# Tuning a minibinder against the lipoprotein Blc

The binder covers a surface of Blc, an outer membrane lipoprotein from Pseudomonadota, where strands meet loops bearing aromatic and charged side chains. All structures and binding outcomes here are computer predictions, not measurements.

Target sequence: MLRRLLPLLFLACVGCASTQDSTVATVPQVDLDRYTGKWYEIASYPMYFQRKCLGDTTAQYTAREDGRIDVLNRCRTAKGFDEADGIATVVPDSGNARLRVSFFWPFKGDYWIIGLDPLYRWAVVGSPDRKYLWILARSPEMSAMRLEEALAAARAQGYDLKELRYTEQNGKTSAPGAAKR

Starting binder, 74 residues: DPEELYEDFKELYEELGSLEEALEELKERYGDEYDFSDPPDDFDFDDDDDIDEFFENFKKFVSSYFLFFAFLRR

Modelled complex:
Amino acid sequence: MLRRLLPLLFLACVGCASTQDSTVATVPQVDLDRYTGKWYEIASYPMYFQRKCLGDTTAQYTAREDGRIDVLNRCRTAKGFDEADGIATVVPDSGNARLRVSFFWPFKGDYWIIGLDPLYRWAVVGSPDRKYLWILARSPEMSAMRLEEALAAARAQGYDLKELRYTEQNGKTSAPGAAKR
Amino acid sequence: DPEELYEDFKELYEELGSLEEALEELKERYGDEYDFSDPPDDFDFDDDDDIDEFFENFKKFVSSYFLFFAFLRR
């Protein structure tokens, strides 16, 4: 009888719930040649290493011949612009979606691409422990529609969007509802 | 707190008298929390100028205002 099929459906659903709350998933594949270049920070979690950044935060990624990526980060502070130079390496077999970035050679940090626009116009980058989150765009402003796509990608991976702070770029922010102003 | 880590590492270096030994101790204490990189090819643990530059860069790193992933403290 049809009533005896319910136990099987219950068992099939148990395995689907475990990956979204405990483990961050990255995008399946990234073309690093398309991913390089300049990115503007649109939003990020508050973090120690950006505590003096007032805005105009950018990252420049440049491919090296050895397969690593040069990283140049900039932000505006009360005393002018600061810069940091780093090196990113690709984690093997990650579809180029997991990188390790170092700005000071004894330490590396995880750089996981968890959302990526099909045309590479925006990216969502997070850490596997969900302590860090960035929304990046190719332009200093992000449309409401594209911003919502990026936020949905972060939400789908379990990141708390209430913690996001929206970065001032050229005196403007791209926060939800900012377009009305 | 990265600034606290910097100060703790300075104390460790002063106790051990060797940057290489201090880094090995750091890796032992935090090896489950962080990934560590090898030194650059041109870094010399016996060169006082390289050691001074290392600590200047460490201090700059913990004071940094830049977009990047930071190591985690446990």
């Amino acid at each position: 009888m049809l009533r005896r099929l319910l136990p099987l459906l219950f068992l099939a659903c148990v395995g689907c719930a475990s990956t979204q709350d405990s483990t961050v998933a990255t995008v399946p594949q990234v073309d690093l040649d398309r991913y390089t270049g300049k990115w503007y920070e649109i939003a990020s979690y508050p973090m120690y290493f950006q505590r003096k950044c007032l805005g105009d935060t950018t990252a420049q990624y440049t491919a090296r011949e050895d397969g690593r990526i040069d990283v140049l980060n900039r932000c505006r502070t009360a005393k002018g612009f600061d810069e940091a130079d780093g090196i990113a390496t690709v984690v093997p077999d990650s579809g180029n979606a997991r990188l390790r970035v170092s700005f000071f050679w004894p330490f590396k940090g995880d750089y996981w691409i968890i959302g990526l626009d099909p045309l590479y116009r925006w990216a969502v980058v997070g850490s596997p422990d969900r302590k860090y989150l960035w929304i990046l765009a190719r332009s200093p402003e992000m449309s409401a529609m594209r911003l919502e796509e990026a936020l949905a990608a972060a939400r789908a991976q379990g990141y708390d969007l209430k913690e996001l702070r929206y970065t001032e770029q050229n005196g403007k922010t791209s926060a939800p509802g900012a377009a009305k102003r | 707190d990265p600034e606290e880590l910097y100060e703790d590492f300075k104390e460790l270096y002063e106790e051990l008298g060797s940057l290489e030994e201090a880094l090995e101790e750091l890796k032992e204490r935090y090896g489950d929390e962080y990934d560590f990189s090898d030194p650059p090819d041109d870094f010399d643990f016996d060169d006082d100028d390289d050691i001074d530059e290392f600590f200047e860069n460490f201090k700059k790193f913990v004071s940094s205002y830049f977009l990047f992933f930071a190591f985690l403290r446990r």

Each mutant is built on the running best and compared with it. Its replacements carry forward only if it takes the lead.

## E3Y

Binder Glu3, in the first helix, only grazes target Tyr48. What does tyrosine do here?

Prediction: The calculation is indifferent. Tyr3 finds no lasting contact, which suggests a peripheral position.

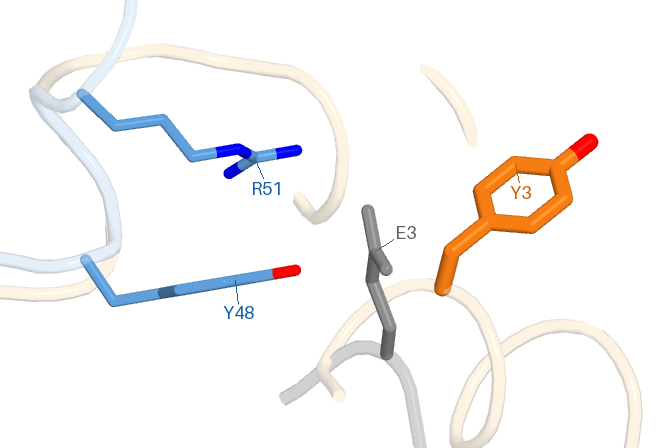
E3Y near target Tyr48 and Arg51, with the old side chain gray, the new one orange and target residues blue. Each close-up shows one of several predicted models, with close polar atoms joined by dashes; the text follows the consensus of the predictions, so the two can differ.

## E3M + L72W

Binder Leu72, in the C-terminal loop, rests against target Tyr132. What if it becomes tryptophan while Glu3 becomes methionine?

Prediction: Computed stability stays about the same. Neither new residue touches the target steadily, so the leucine's contact may contribute little.

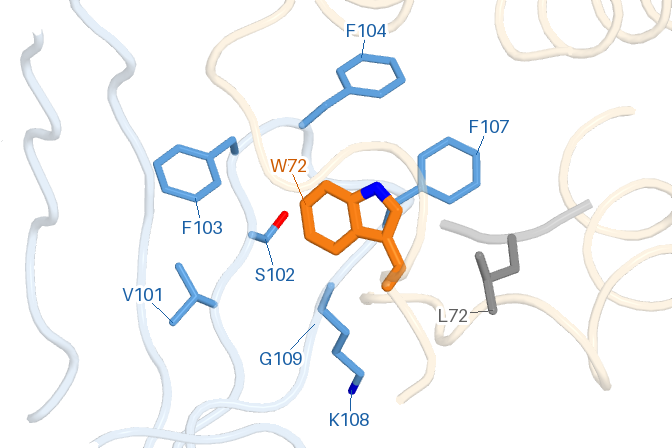
L72W, with the old binder laid onto the new pose, near target Phe103, Phe104 and Phe107.

## L5F + P39L

Binder Leu5, in the first helix, meets target Phe107, and binder loop residue Pro39 lies against target Trp105. How do larger hydrophobic residues fare?

Prediction: The pair is strongly disfavored by the calculation, and no reliable bound arrangement emerges. Crowding at position 5 or lost rigidity at 39 could be responsible.

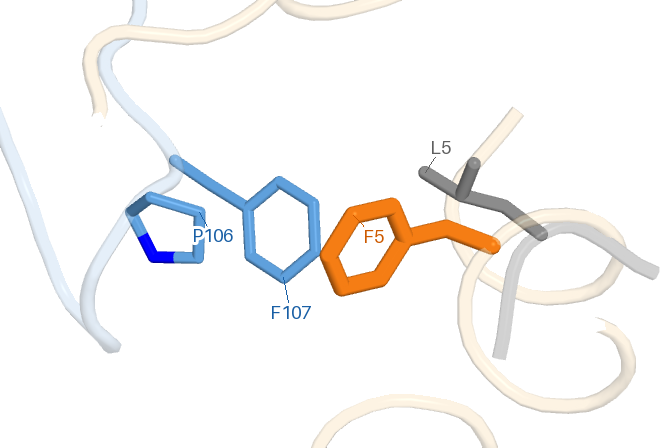
L5F beside target Pro106 and Phe107.

## D35Q + Y65V

Binder strand residue Asp35 pairs its backbone with target Lys108 and forms a salt bridge to Arg100, but sits near the negative Asp110. Binder loop residue Tyr65 bonds to the backbone of target Phe49 and touches Lys52, Thr77 and Asp82. What follows from a neutral amide and a compact valine?

Prediction: Together they are predicted to stabilize the complex greatly, and this mutant becomes the running best. Gln35 keeps the backbone pairing and trades the salt bridge for a hydrogen bond to target Asp110. Val65 loses its backbone bond and nestles against target Cys53, Cys75 and Asp82. Relieved repulsion, an easier loop fit or both may explain the gain.

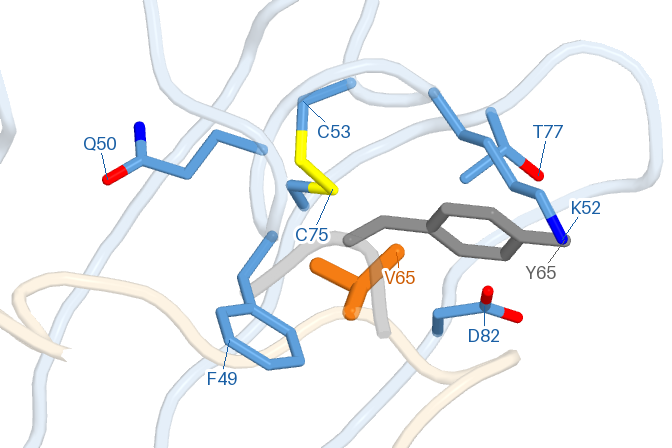
Y65V among target Phe49, Lys52, Cys53, Cys75, Thr77 and Asp82.

## F71L + L72F

Binder loop residue Phe71 lies against target Phe49 and Phe107, and both it and Leu72 make backbone hydrogen bonds to target Tyr132. What happens when they swap side chains?

Prediction: The swap is predicted to destabilize the complex. Leu71 still reaches both phenylalanines, but both hydrogen bonds disappear and Phe72 merely brushes target Tyr132. The loop may be less well anchored.

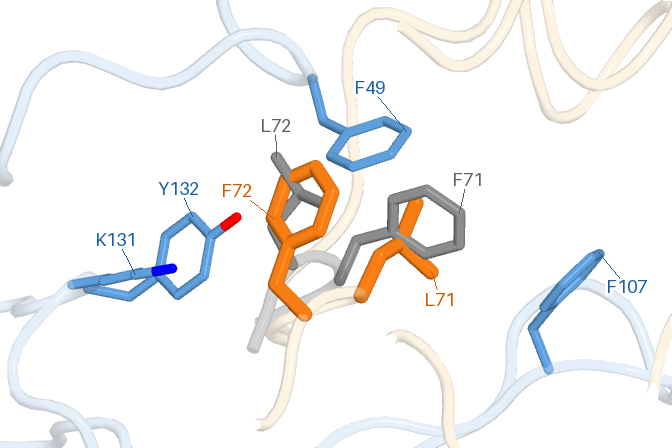
F71L + L72F near target Phe49, Phe107, Lys131 and Tyr132.

## L67P

Binder Leu67 touches target Gln50, Thr57, Asn73, Arg74 and Cys75, with a backbone hydrogen bond to Asn73. How does this loop respond to proline?

Prediction: Proline is favored by the calculation and joins the running best. It retains the hydrogen bond and contact with target Gln50, Thr57 and Asn73. Binder Ser64 gains a backbone bond to target Arg51, and binder Phe68 reaches target Thr57. Proline restricts backbone rotation, so it probably holds the loop in a suitable shape.

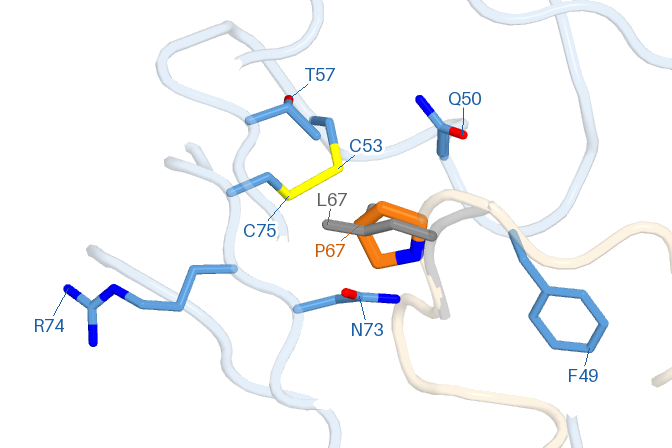
L67P beside target Gln50, Thr57, Asn73, Arg74 and Cys75.

## F54L + F61Y

In the binder's third helix, Phe54 contacts target Phe104, Trp105 and Pro106, while Phe61 contacts target Phe49, Phe104 and Phe107. What comes of exchanging one ring for leucine and adding a hydroxyl to the other?

Prediction: A large destabilization is predicted, with no dependable pose to inspect. Lost aromatic packing and a buried hydroxyl are both plausible causes.

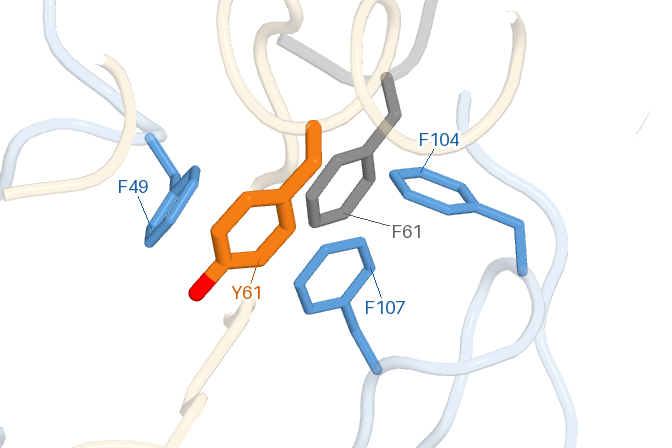
F61Y among target Phe49, Phe104 and Phe107.

## P67G

Binder Pro67 sits against target Gln50, Thr57 and Asn73. What does glycine, the most flexible residue, change?

Prediction: The calculation strongly disfavors it. Gly67 only skims the target, and the backbone bonds from binder Ser64 and Phe68 to target Arg51 and Gln50 vanish. This position appears to benefit from both a side chain and a restrained backbone.

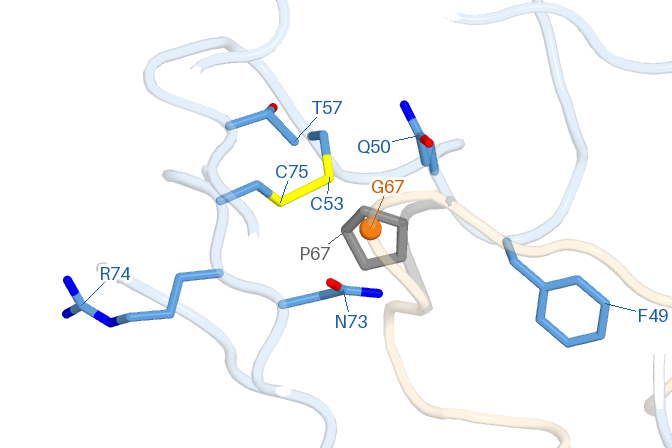
P67G near target Gln50, Thr57 and Asn73.

## Q35D + F71L

Binder Gln35 hydrogen-bonds to target Asp110, and binder Phe71 engages target Phe49, Phe107 and Tyr132. What if aspartate returns at 35 alongside leucine at 71?

Prediction: This mutant is predicted to destabilize the complex. Asp35 regains the salt bridge to target Arg100 but gives up the Asp110 bond, and Leu71 again lacks the bond to target Tyr132. Either loss could matter.

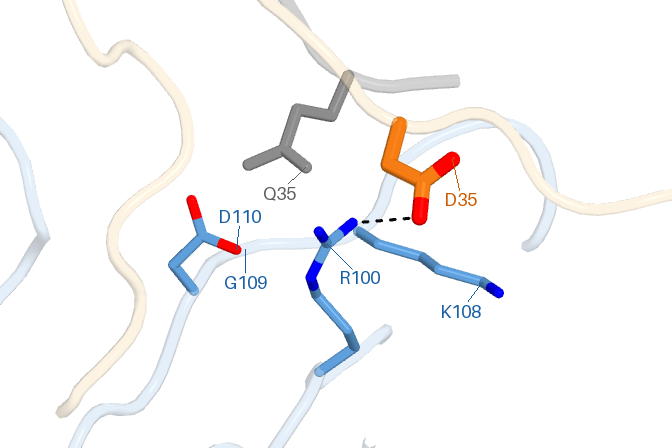
Q35D beside target Arg100, Lys108 and Asp110.

## R73K

Near the binder's C-terminus, Arg73 makes glancing contact with target Lys131. Does the choice of positive side chain matter?

Prediction: The calculation shows no real preference, so arginine stays. Lys73 hardly reaches target Asp129, consistent with a position at the fringe.

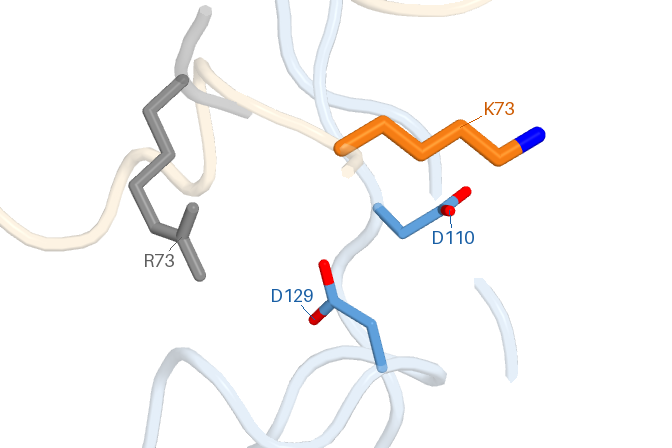
R73K, with the old binder laid onto the new pose, near target Asp110 and Asp129.

## Q35D + F66A

Binder loop residue Phe66 touches target Phe49, Ala84 and Phe103 and shares a backbone bond with Phe49. What if it shrinks to alanine while Gln35, the partner of target Asp110, becomes aspartate?

Prediction: The combination is disfavored by the calculation. Ala66 loses target Ala84 but keeps its other contacts, while Asp35 lies near target Asp110 with no compensating salt bridge. Repulsion or reduced hydrophobic burial may be the cost.

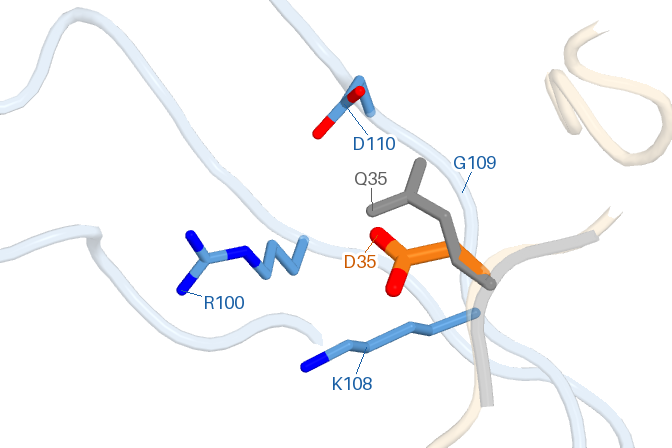
Q35D with target Arg100, Lys108, Gly109 and Asp110.

## V62T + F66L

Binder Val62, in the third helix, makes backbone hydrogen bonds to target Tyr48 and Arg51. How does threonine fare there, with leucine replacing binder Phe66 against target Phe49, Ala84 and Phe103?

Prediction: The pair is predicted to stabilize the complex, and both replacements enter the running best. Thr62 keeps only the Tyr48 bond, Leu66 holds target Phe49 and Phe103, and binder Arg74 gains a backbone bond to target Lys131. Leucine may offer a useful intermediate size, but alanine had the same partners, so the contacts do not clearly explain the gain.

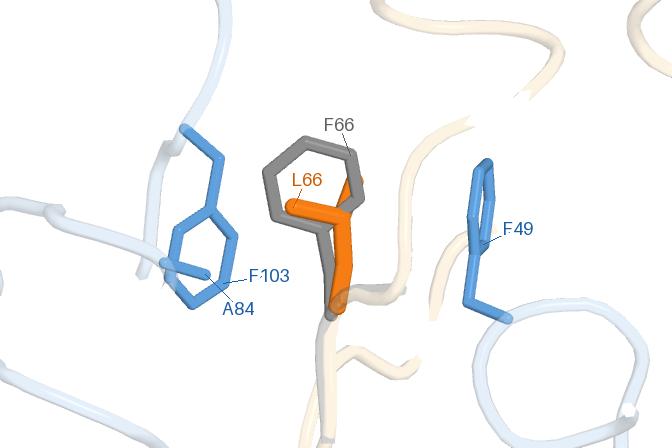
F66L beside target Phe49, Ala84 and Phe103.

## S63Q + P67G

Binder Ser63, in the third helix, makes a backbone bond to target Lys52, while Pro67 meets target Gln50, Thr57 and Asn73. What do glutamine and glycine do together?

Prediction: They are heavily disfavored by the calculation. Both positions retain only faint contacts, and binder Leu66 loses its packing against target Phe49 and Phe103. Glycine was costly alone, so it could account for the result.

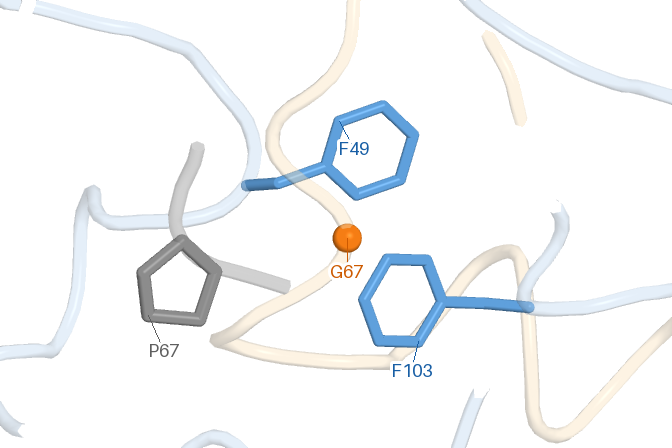
P67G, with the old binder laid onto the new pose, near target Phe49 and Phe103.

## L23V

Binder Leu23, in the second helix, leans on target Trp105. What difference does the shorter valine make?

Prediction: It is predicted to destabilize the complex sharply. Val23 still touches Trp105, so local contacts offer little explanation, though binder Phe71 and Arg74 lose backbone bonds to target Tyr132 and Asp129. Valine suits helices less well than leucine and might disturb the binder's fold.

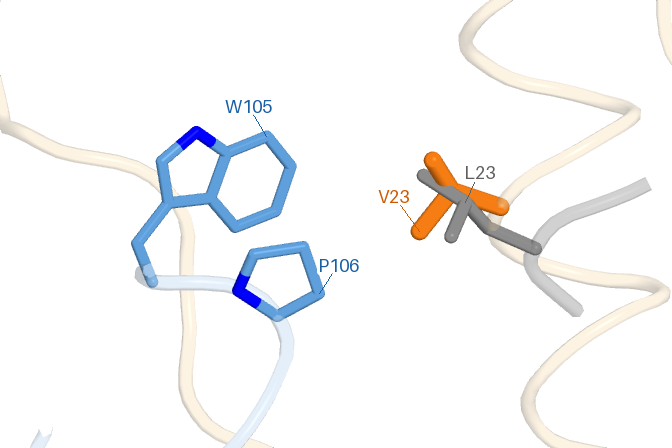
L23V beside target Trp105 and Pro106.

## F58T + F61Y

Binder Phe58 and Phe61 both face target Phe104 and Phe107 from the third helix, and Phe61 also meets target Phe49. How do hydroxyl-bearing side chains compare?

Prediction: The calculation strongly disfavors them and finds no trustworthy pose. Polar groups probably suit this hydrophobic patch poorly, although neither replacement is tested alone.

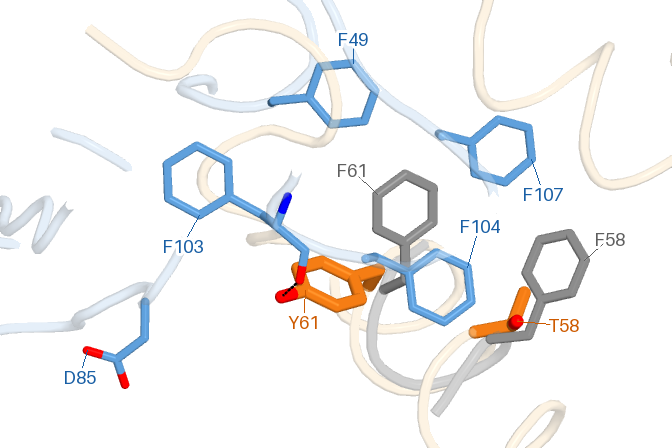
F58T + F61Y near target Phe49, Phe103, Phe104 and Phe107.

## P67E + F71Y

Binder Pro67 adjoins target Gln50, Thr57 and Asn73, and binder Phe71 engages target Phe49, Phe107 and Tyr132. What happens with a charge at the first and a hydroxyl at the second?

Prediction: Substantial destabilization of the complex is predicted. Both leave their former partners, Glu67 for target Phe103 and Tyr71 for target Trp134, while binder Thr62 and Ser63 lose their backbone bonds. The loop seems to rearrange, perhaps partly for want of proline.

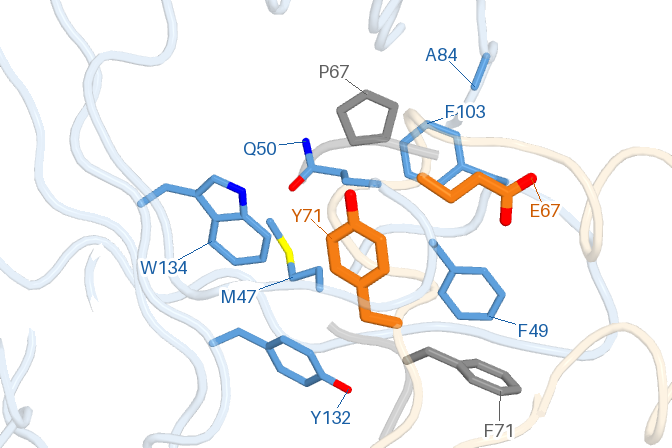
P67E + F71Y among target Phe49, Gln50, Phe103, Tyr132 and Trp134.

## What Blc wants from a binder

The overall best design carries D35Q + V62T + Y65V + F66L + L67P and is predicted to form a far more stable complex than the starting binder.

Final sequence: DPEELYEDFKELYEELGSLEEALEELKERYGDEYQFSDPPDDFDFDDDDDIDEFFENFKKFTSSVLPFFAFLRR

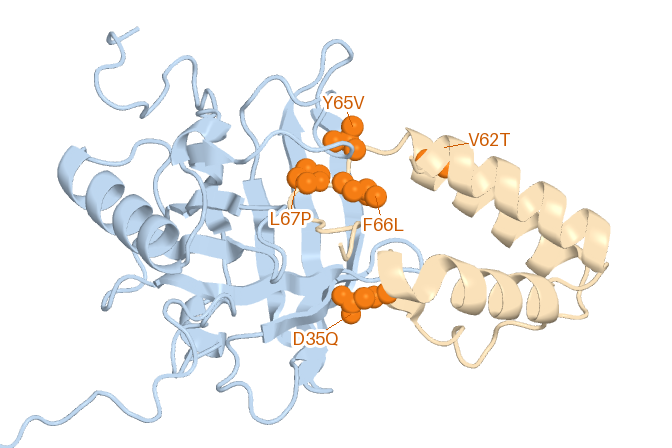
The final complex, with the target pale blue, the binder pale orange and side chains that differ from the start as orange spheres.

The predictions favor hydrophobic cover for target Phe49, Phe104, Trp105 and Phe107, supplied by binder residues including Leu5, Leu23, Pro39, Phe54, Phe58 and Phe61. Beside that patch, they favor a design whose neutral Gln35 pairs with the backbone of target Lys108 and bonds to Asp110.

In the binder's C-terminal loop, they favor rigid Pro67 and designs with aliphatic Val65 and Leu66 and aromatic Phe71, although only proline's benefit is isolated. Binder Phe68, never varied, reaches the target's strands around Thr57 and Trp134. Binder positions 3 and 73 appear tolerant.

The predictions argue against glycine at 67 and valine at 23. On the evidence of paired replacements, they also discourage aspartate at 35, added bulk at 5 and 39, and smaller or more polar substitutes for the phenylalanines at 54, 58, 61 and 71.